# Minibinder mutations against a Myxococcia DUF1257 domain-containing protein

Target, a DUF1257 domain-containing protein from Myxococcia: MNKMKKKIAHDWNCRILSCACRPTQLAEHDMSHFTTVETKIKNIARLEQVLEELGHKFTKAEAGQKVLVKGYLGQTTEADLVIHASKTYEIGVNIDAETGSATFVADWEFIEQTAGYDQGEFTRGVMQRYAYHTVKDEISKRGYTLEEETVDDDNHIHVTVSSWSD

Starting binder: QQRYSVTLSTEMALAAEEFIEKGKDIPPTEEDRKEFRKELYEKVEEVKKELGLDESDEDFEAFMSLFLALFISFLKR

The predicted pose of the binder on its target:
Amino acid sequence: MNKMKKKIAHDWNCRILSCACRPTQLAEHDMSHFTTVETKIKNIARLEQVLEELGHKFTKAEAGQKVLVKGYLGQTTEADLVIHASKTYEIGVNIDAETGSATFVADWEFIEQTAGYDQGEFTRGVMQRYAYHTVKDEISKRGYTLEEETVDDDNHIHVTVSSWSD
Amino acid sequence: QQRYSVTLSTEMALAAEEFIEKGKDIPPTEEDRKEFRKELYEKVEEVKKELGLDESDEDFEAFMSLFLALFISFLKR
Repeated sequence: MNKMKKKIAHDWNCRILSCACRPTQLAEHDMSHFTTVETKIKNIARLEQVLEELGHKFTKAEAGQKVLVKGYLGQTTEADLVIHASKTYEIGVNIDAETGSATFVADWEFIEQTAGYDQGEFTRGVMQRYAYHTVKDEISKRGYTLEEETVDDDNHIHVTVSSWSD
Repeated sequence: QQRYSVTLSTEMALAAEEFIEKGKDIPPTEEDRKEFRKELYEKVEEVKKELGLDESDEDFEAFMSLFLALFISFLKR
């Protein structure tokens, strides 16, 4: 309460306003813009599979082209793949030319307001399923049997694997 | 006829995935295998610390069992 009252008083005093951020200036400086999350994902086909499994709709750019990713106030950026997180705000996926690794770019503040998840939830869910599929495929390639797979309340994956010593 | 139940946290799954990918390109030299084993054990300690586990924890034992099964050819050679 006192913080809000002091802010109003500062707006009435030009000297105090110059010492404290104006509400309009704070809002503009606090506006989200595109920020990037780096990942170690290199298997893009597996990433696409994970996106489908998690219920994310996306559009891939045609070869040699980019797709637009929607942000705040009509801002856009380019990406190799765009995830349609909401009607207004989207998540872009770029492939780093040097590493071949995927990165996520989005206006995360507005994703959080419209998509029903935040940056951490999105990234953790994608990375968890991606890593799990990699492990699952490796288990299968080594001739082991995956007998059971469940997801618990903490979003941890329980697997039962047989015959590792044979 | 052994069966293992493993709980994969995000950290455990990511660590396993990282070393599966690293293992694809390891040359057959013993020096490269030794370095892989060293990095693998260092990663195990990092995950243990991140999750607050110790050697007696069932989750850590399950994690180690998965790692041993996935990487046994690098650990024994």

All structures here are computer models, and every effect on binding is predicted from those models rather than measured.

## Variant 1: A13→G

With A13→G, predicted binding is much weaker than for the starting design, our current lead. In the binder's first helix, A13 rests against the target's A131, and the variant has no reliable docking arrangement. Glycine removes the methyl group and makes a helix more flexible, either of which could explain the loss.

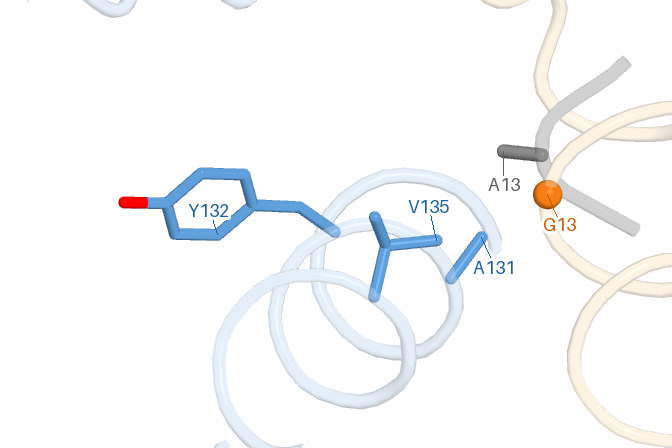
A13→G beside target A131, Y132 and V135, with the old side chain in gray, the new in orange and target residues in blue. Each close-up shows one of several predicted models, with close polar atoms joined by dashes; a bond that most other predictions lack is treated as absent in the text.

## Variant 2: E17→D

E17→D is predicted to weaken binding. One helical turn further along, the binder's E17 lies against target Y130, A131 and T134. Aspartate keeps the charge, yet the model can no longer place the binder with confidence. My inference is that glutamate's length matters, perhaps along with its greater preference for helices.

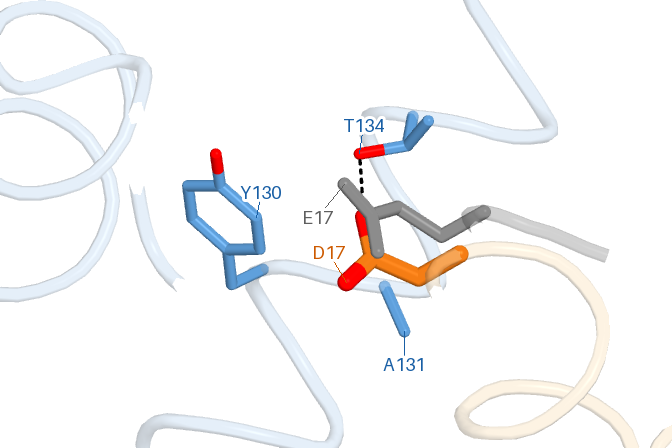
E17→D with target Y130, A131 and T134.

## Variant 3: S73→I

Predicted affinity decreases with S73→I. The serine, in the binder's third helix, only grazes target R142, and the variant's position on the target is uncertain. A bulky, branched side chain may be hard to accommodate here, although such a faint original contact offers little evidence.

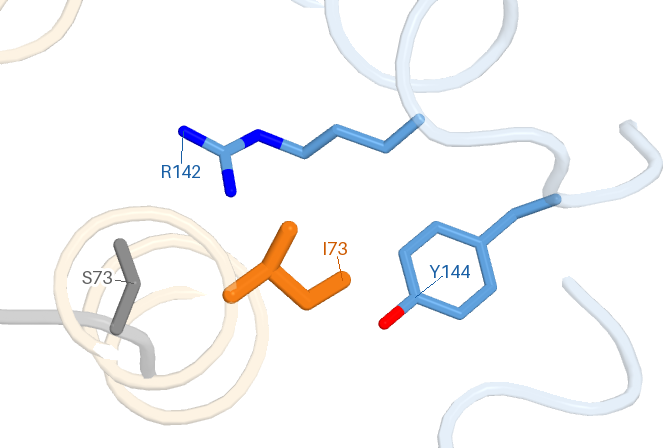
S73→I near target R142 and Y144, with the variant overlaid on the earlier design's pose.

## Variant 4: V6→D

V6→D is expected to hurt badly. V6 belongs to the binder's strand, which pairs with a target strand, and its backbone hydrogen-bonds to target V159. No dependable complex emerges with aspartate. It is a poor strand former and puts a charge near hydrophobic target residues, so it plausibly disrupts the pairing.

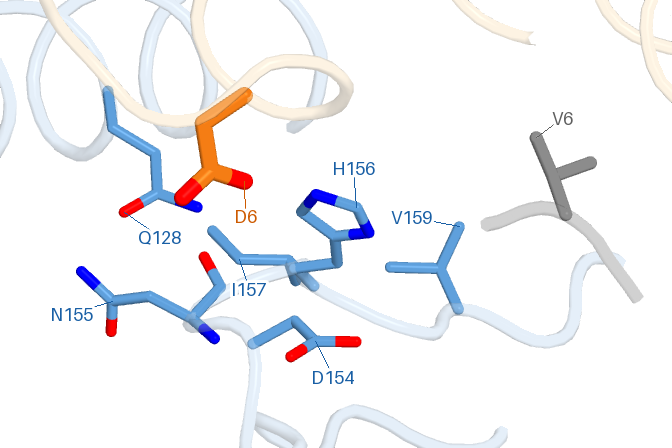
V6→D, overlaid on the earlier pose, with target Q128, H156, I157 and V159 among the residues shown.

## Variant 5: L70→E

For L70→E, predicted affinity is far lower. The leucine, in the third helix, leans on target E138 and makes a backbone hydrogen bond with target R142. The variant's docking is unresolved, but trading a greasy side chain for a negative charge next to E138 would probably cost packing and add repulsion.

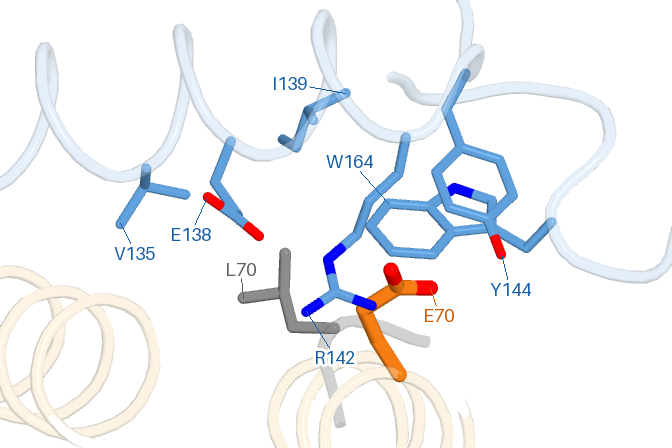
L70→E, overlaid on the earlier pose, with target V135, E138, I139, R142, Y144 and W164.

## Variant 6: Y4→F, A69→I, S73→I

Together, Y4→F, A69→I and S73→I are predicted to weaken binding sharply. In the current lead, the strand residue Y4 pairs through its backbone with target V161. In the third helix, A69 brushes target R142 and Y144, and S73 brushes R142.

The model finds no convincing placement for this variant. S73→I is a suspect because it was unfavorable alone, but the blame cannot be divided among the three.

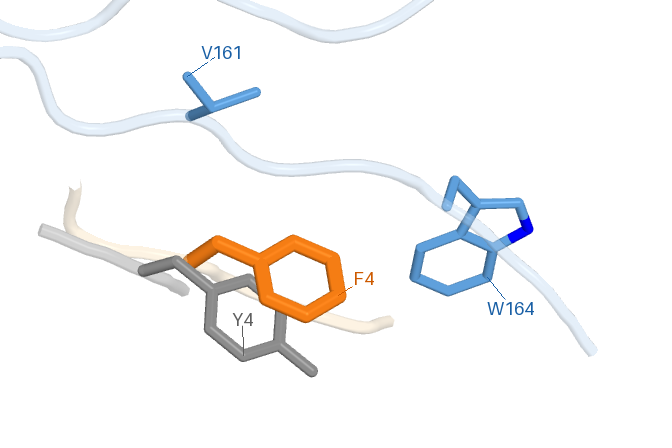
Y4→F in variant 6, with target V161 and W164.

## Variant 7: Y4→F, F67→V, A69→I

With Y4→F, F67→V and A69→I, predicted binding is much stronger, and this becomes the current lead. The binder's F4 keeps the backbone pairing with target V161 and now also nestles against that residue, which suits a ring without a polar hydroxyl. I69 makes solid contact with target Y144, which alanine hardly reached. Binder position 67, also in the third helix, has no lasting target contact before or after, so any effect there is probably indirect.

No single mutation can take the credit. Variant 6 shares Y4→F and A69→I, so the very different outcome comes from keeping S73, adding F67→V, or both.

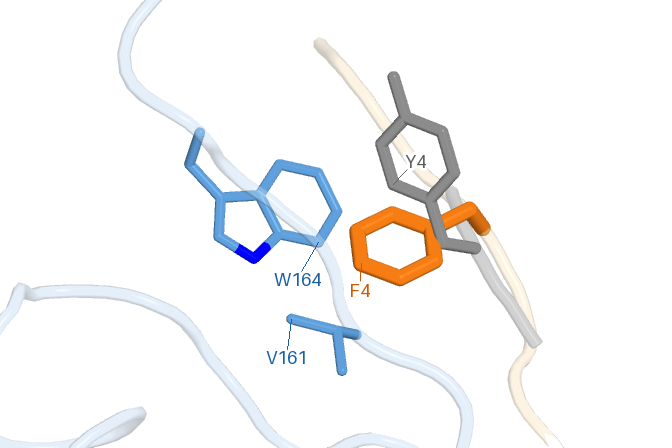
Y4→F in variant 7, with target V161 and W164.

## Variant 8: Q2→N

Predicted affinity drops steeply with Q2→N. Near the start of the binder's strand, Q2 forms a backbone hydrogen bond with target S163, and the variant cannot be docked reliably. Asparagine has the same backbone and the same amide on a shorter side chain, so the contacts do not explain a loss this large.

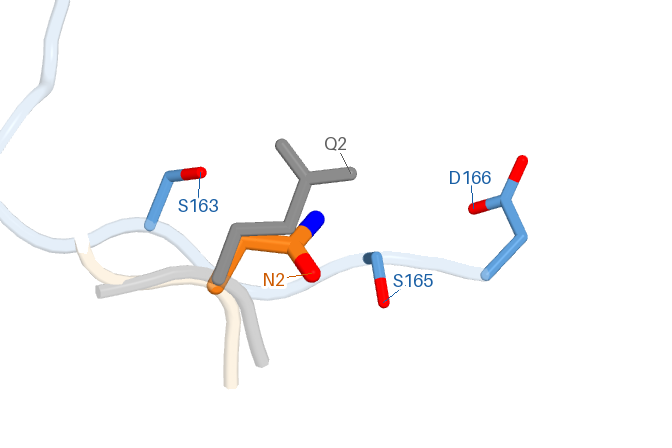
Q2→N with target S163, S165 and D166.

## Variant 9: A13→L

A13→L is predicted to strengthen binding and joins the current lead. In the previous lead, A13 only skims target A131, Y132 and V135, whereas leucine sits firmly against A131 and Y132. Taken with the glycine result, this suggests a hydrophobic space that alanine underfills.

The binder's strand adjusts too. V6 and L8 now press on target V159, and Q2 gains a hydrogen bond to target Y144. Binder R3 loses its salt bridge to target E147, and binder S5 its hydrogen bond to target T160, so those polar contacts appear dispensable.

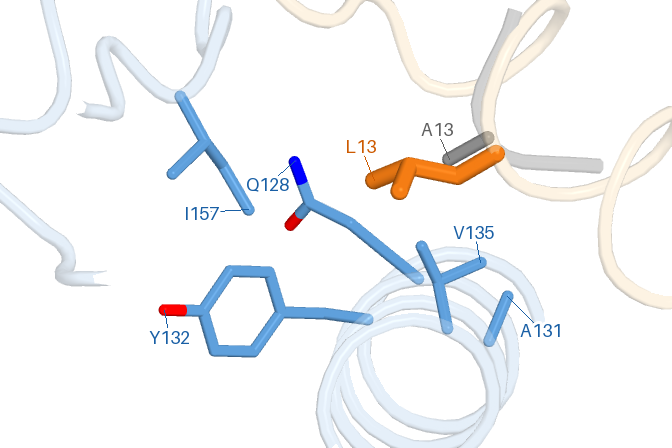
A13→L with target Q128, A131, Y132, V135 and I157.

## Variant 10: S9→T, D54→E, S73→I

The combination of S9→T, D54→E and S73→I is expected to hurt a great deal. Binder loop position 9 keeps its contact with target H156, and loop position 54 stays clear of the target. Where S73 had no steady partner, I73 meets target E138 and I139 and forms a backbone hydrogen bond with R142.

The binder also shifts. It picks up contacts with target V161, V135 and W12, but binder Q2, R3 and L66 let go of target Y144, S162 and I139, respectively. I73 may be making room for itself at the expense of the overall fit, though it is not isolated here.

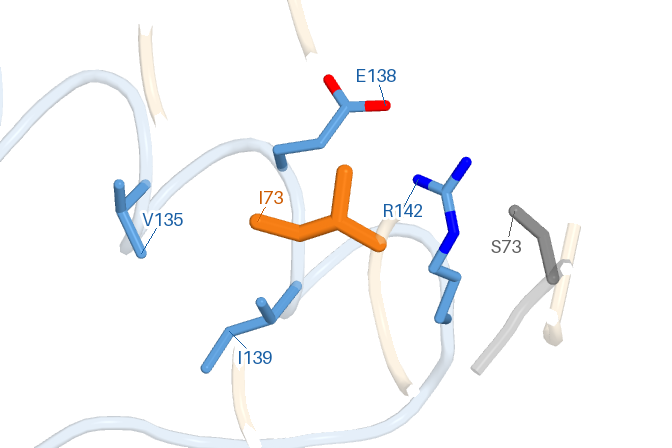
S73→I with target V135, E138, I139 and R142, the old binder overlaid on the new pose.

## Variant 11: Q2→N, T7→A, D54→E

Predicted binding is essentially unchanged with Q2→N, T7→A and D54→E, so the current lead stays. The binder's N2 keeps its backbone pairing with target S163 but lacks the hydrogen bond to Y144. In the same strand, A7 still touches target H158 but gives up threonine's hydrogen bond to it and the contact with H156. Binder V6 loses its side-chain contact with target V159, and E54 remains away from the interface.

These losses seem cheap, unless the mutations offset one another. The result also makes D54→E a less likely culprit in variant 10.

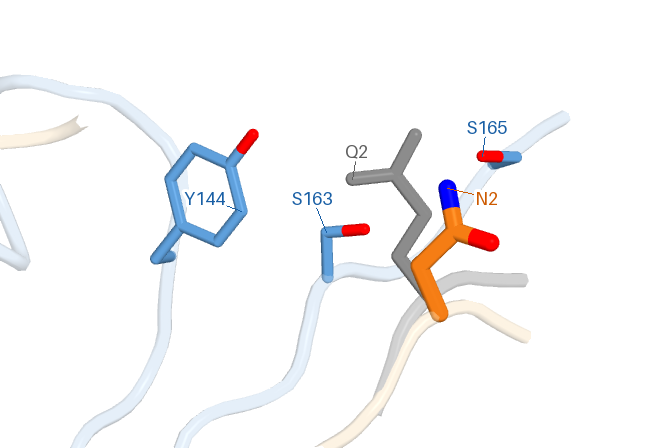
Q2→N in variant 11, with target Y144, S163 and S165.

## Variant 12: L66→F

With L66→F, predicted affinity is lower. The leucine, in the third helix, touches target I139, while phenylalanine also reaches target V135, L146 and V161. Elsewhere, binder L13 comes away from target A131, and binder Q2 loses its hydrogen bond to target Y144. The rigid ring may wedge the surfaces apart, so reaching more of the target need not mean fitting it better.

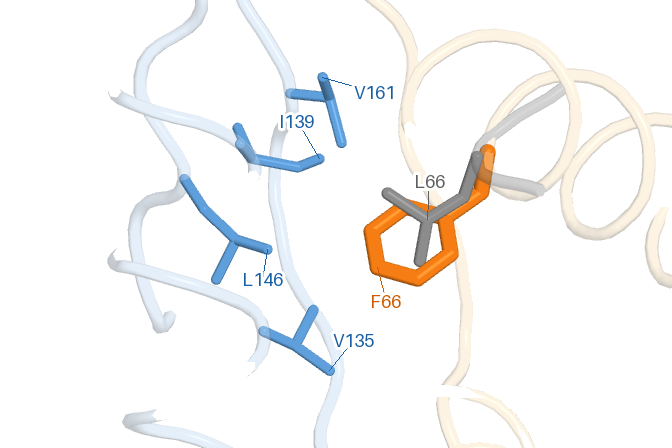
L66→F with target V135, I139, L146 and V161.

## Variant 13: E17→A

E17→A is predicted to weaken binding greatly. Alanine still touches target A131 and T134 but falls short of Y130. Nearby, binder T10 and E11 lose their packing and salt bridge, respectively, with target R124. Binder Q2 also releases target Y144, while binder L13 gains a contact with target I157.

Alanine is an excellent helix former, so helix preference cannot be the whole story at position 17. As with aspartate, the missing reach may matter for seating the first helix.

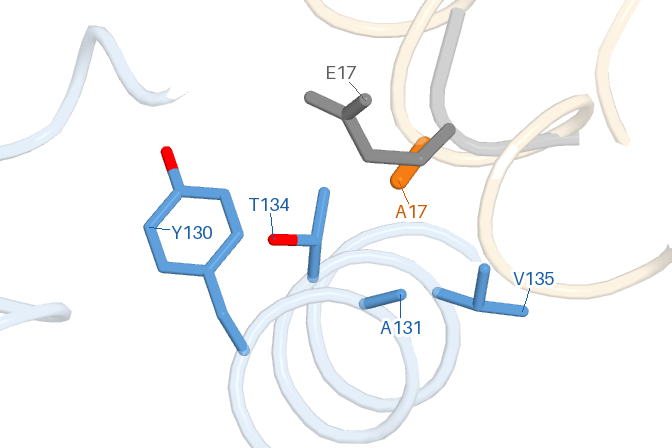
E17→A with target Y130, A131, T134 and V135.

## Variant 14: E17→P

Predicted binding is far weaker with E17→P. No trustworthy docking arrangement remains to compare with glutamate's contacts on target Y130, A131 and T134. Proline lacks glutamate's reach and also cannot donate the backbone hydrogen bond a helix needs, so it probably distorts the binder's first helix.

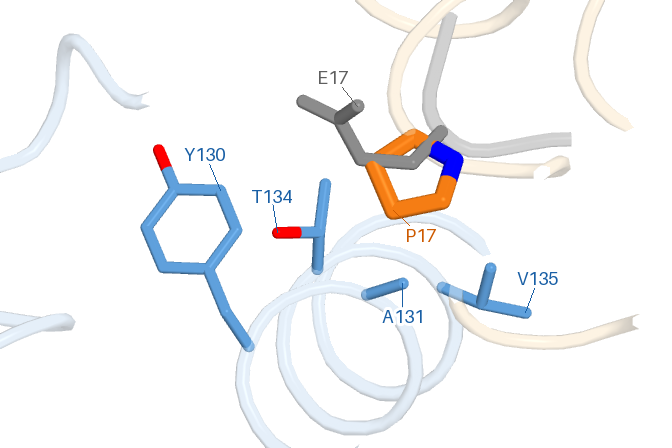
E17→P, overlaid on the earlier pose, with target Y130, A131, T134 and V135.

## Variant 15: T7→A

T7→A leaves predicted affinity about the same and is not carried forward. As in variant 11, alanine stays against target H158 but loses the hydrogen bond to it and the contact with H156, while binder V6 eases off target V159. With the mutation isolated, threonine's hydroxyl looks optional. An exposed hydrogen bond often adds little because water can take its place.

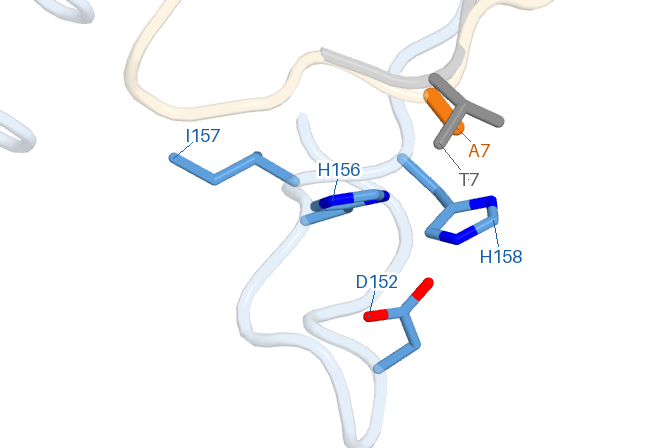
T7→A with target D152, H156, I157 and H158.

## Variant 16: S5→G, A16→D, L66→M

Predicted affinity decreases sharply with S5→G, A16→D and L66→M. In the current lead, the strand's S5 lightly touches target V159 and T160, the first helix's A16 grazes target V135, and L66 rests on target I139. The variant's placement is uncertain.

Glycine could loosen the strand, aspartate puts a charge beside a hydrophobic valine, and methionine is more flexible than leucine. Any of these might contribute, and this variant cannot separate them.

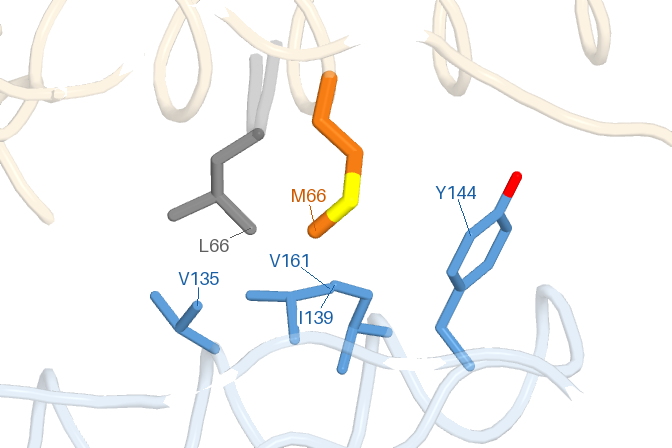
L66→M, overlaid on the earlier pose, with target V135, I139, Y144 and V161.

## Variant 17: L8→E, L13→I, L70→Y

L8→E, L13→I and L70→Y together are expected to hurt severely. All three leucines are at the interface. L8 pairs through its backbone with target I157 and lies against V159, L13 meets target A131 and Y132, and L70 covers target V135, E138 and I139 while forming a backbone hydrogen bond with R142.

The model cannot settle on a complex. A charge beside V159, a beta-branched residue in the first helix and a larger ring at binder position 70 are all plausible causes.

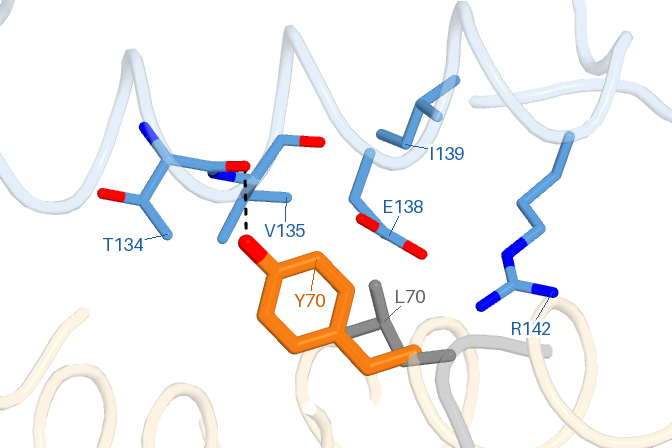
L70→Y with target T134, V135, E138, I139 and R142.

## Variant 18: Q2→N

On the current lead, Q2→N makes no appreciable difference to predicted binding and is not kept. Asparagine preserves the backbone hydrogen bond with target S163 and loses only the bond to Y144, which therefore seems minor.

The same mutation brought a large predicted loss in variant 8, before A13→L. Leucine there may make the interface more forgiving, or the earlier result may reflect uncertainty in the modelling.

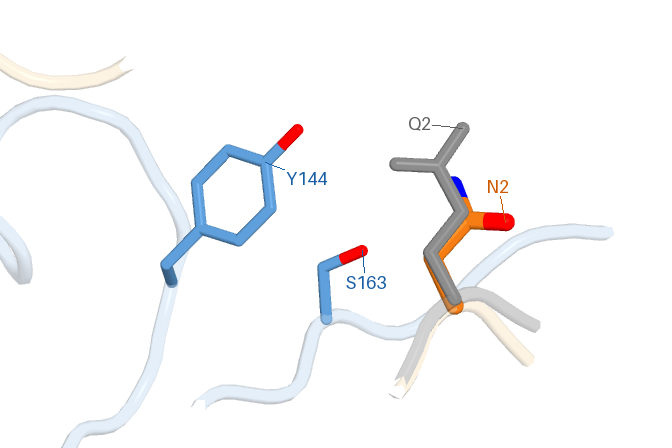
Q2→N in variant 18, with target Y144 and S163.

## The final design and what the target wants

The best design overall is variant 9, carrying Y4→F, A13→L, F67→V and A69→I. Its modelled interface is well defined, and its predicted binding is much stronger than the starting design's.

Final binder: QQRFSVTLSTEMLLAAEEFIEKGKDIPPTEEDRKEFRKELYEKVEEVKKELGLDESDEDFEAFMSLVLILFISFLKR

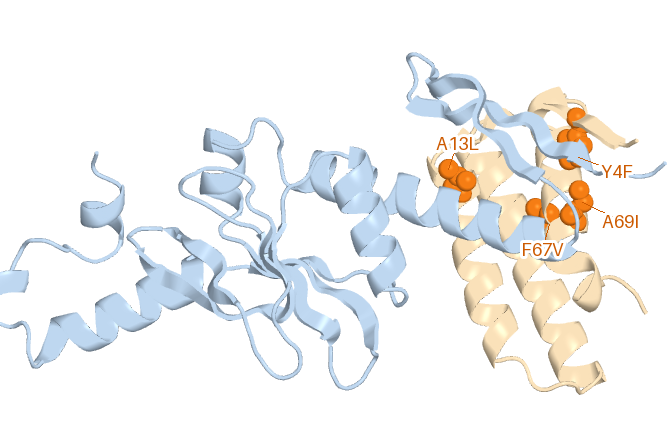
The final complex, with the target in pale blue, the binder in pale orange and side chains that differ from the start as orange spheres.

The predictions favor a binder strand whose backbone, at positions 2, 4, 6 and 8, pairs with target S163, V161, V159 and I157. Hydrophobic side chains suit binder positions 4, 6 and 8, where they cover target V161 and V159. The side-chain hydrogen bonds from binder Q2 and T7 appear optional in the final design.

In the binder's first helix, the models prefer leucine at 13, against target A131 and Y132, and a full-length glutamate at 17, across target Y130, A131 and T134. Binder T10, E11, L14 and I20 extend the contact along the target's helix from R124 to E138. In the third helix, they favor aliphatic residues, L66, I69 and L70, around target V135, I139, R142 and Y144, although I69 arrived as part of a group.

The predictions argue against an acidic residue at binder position 6 or 70, glycine at 13, and shorter side chains or proline at 17. They also disfavor phenylalanine at 66 and isoleucine at 73. Extra hydrophobic bulk is expected to help where it fills a gap, and to hurt where it seems to push the rest of the binder out of place.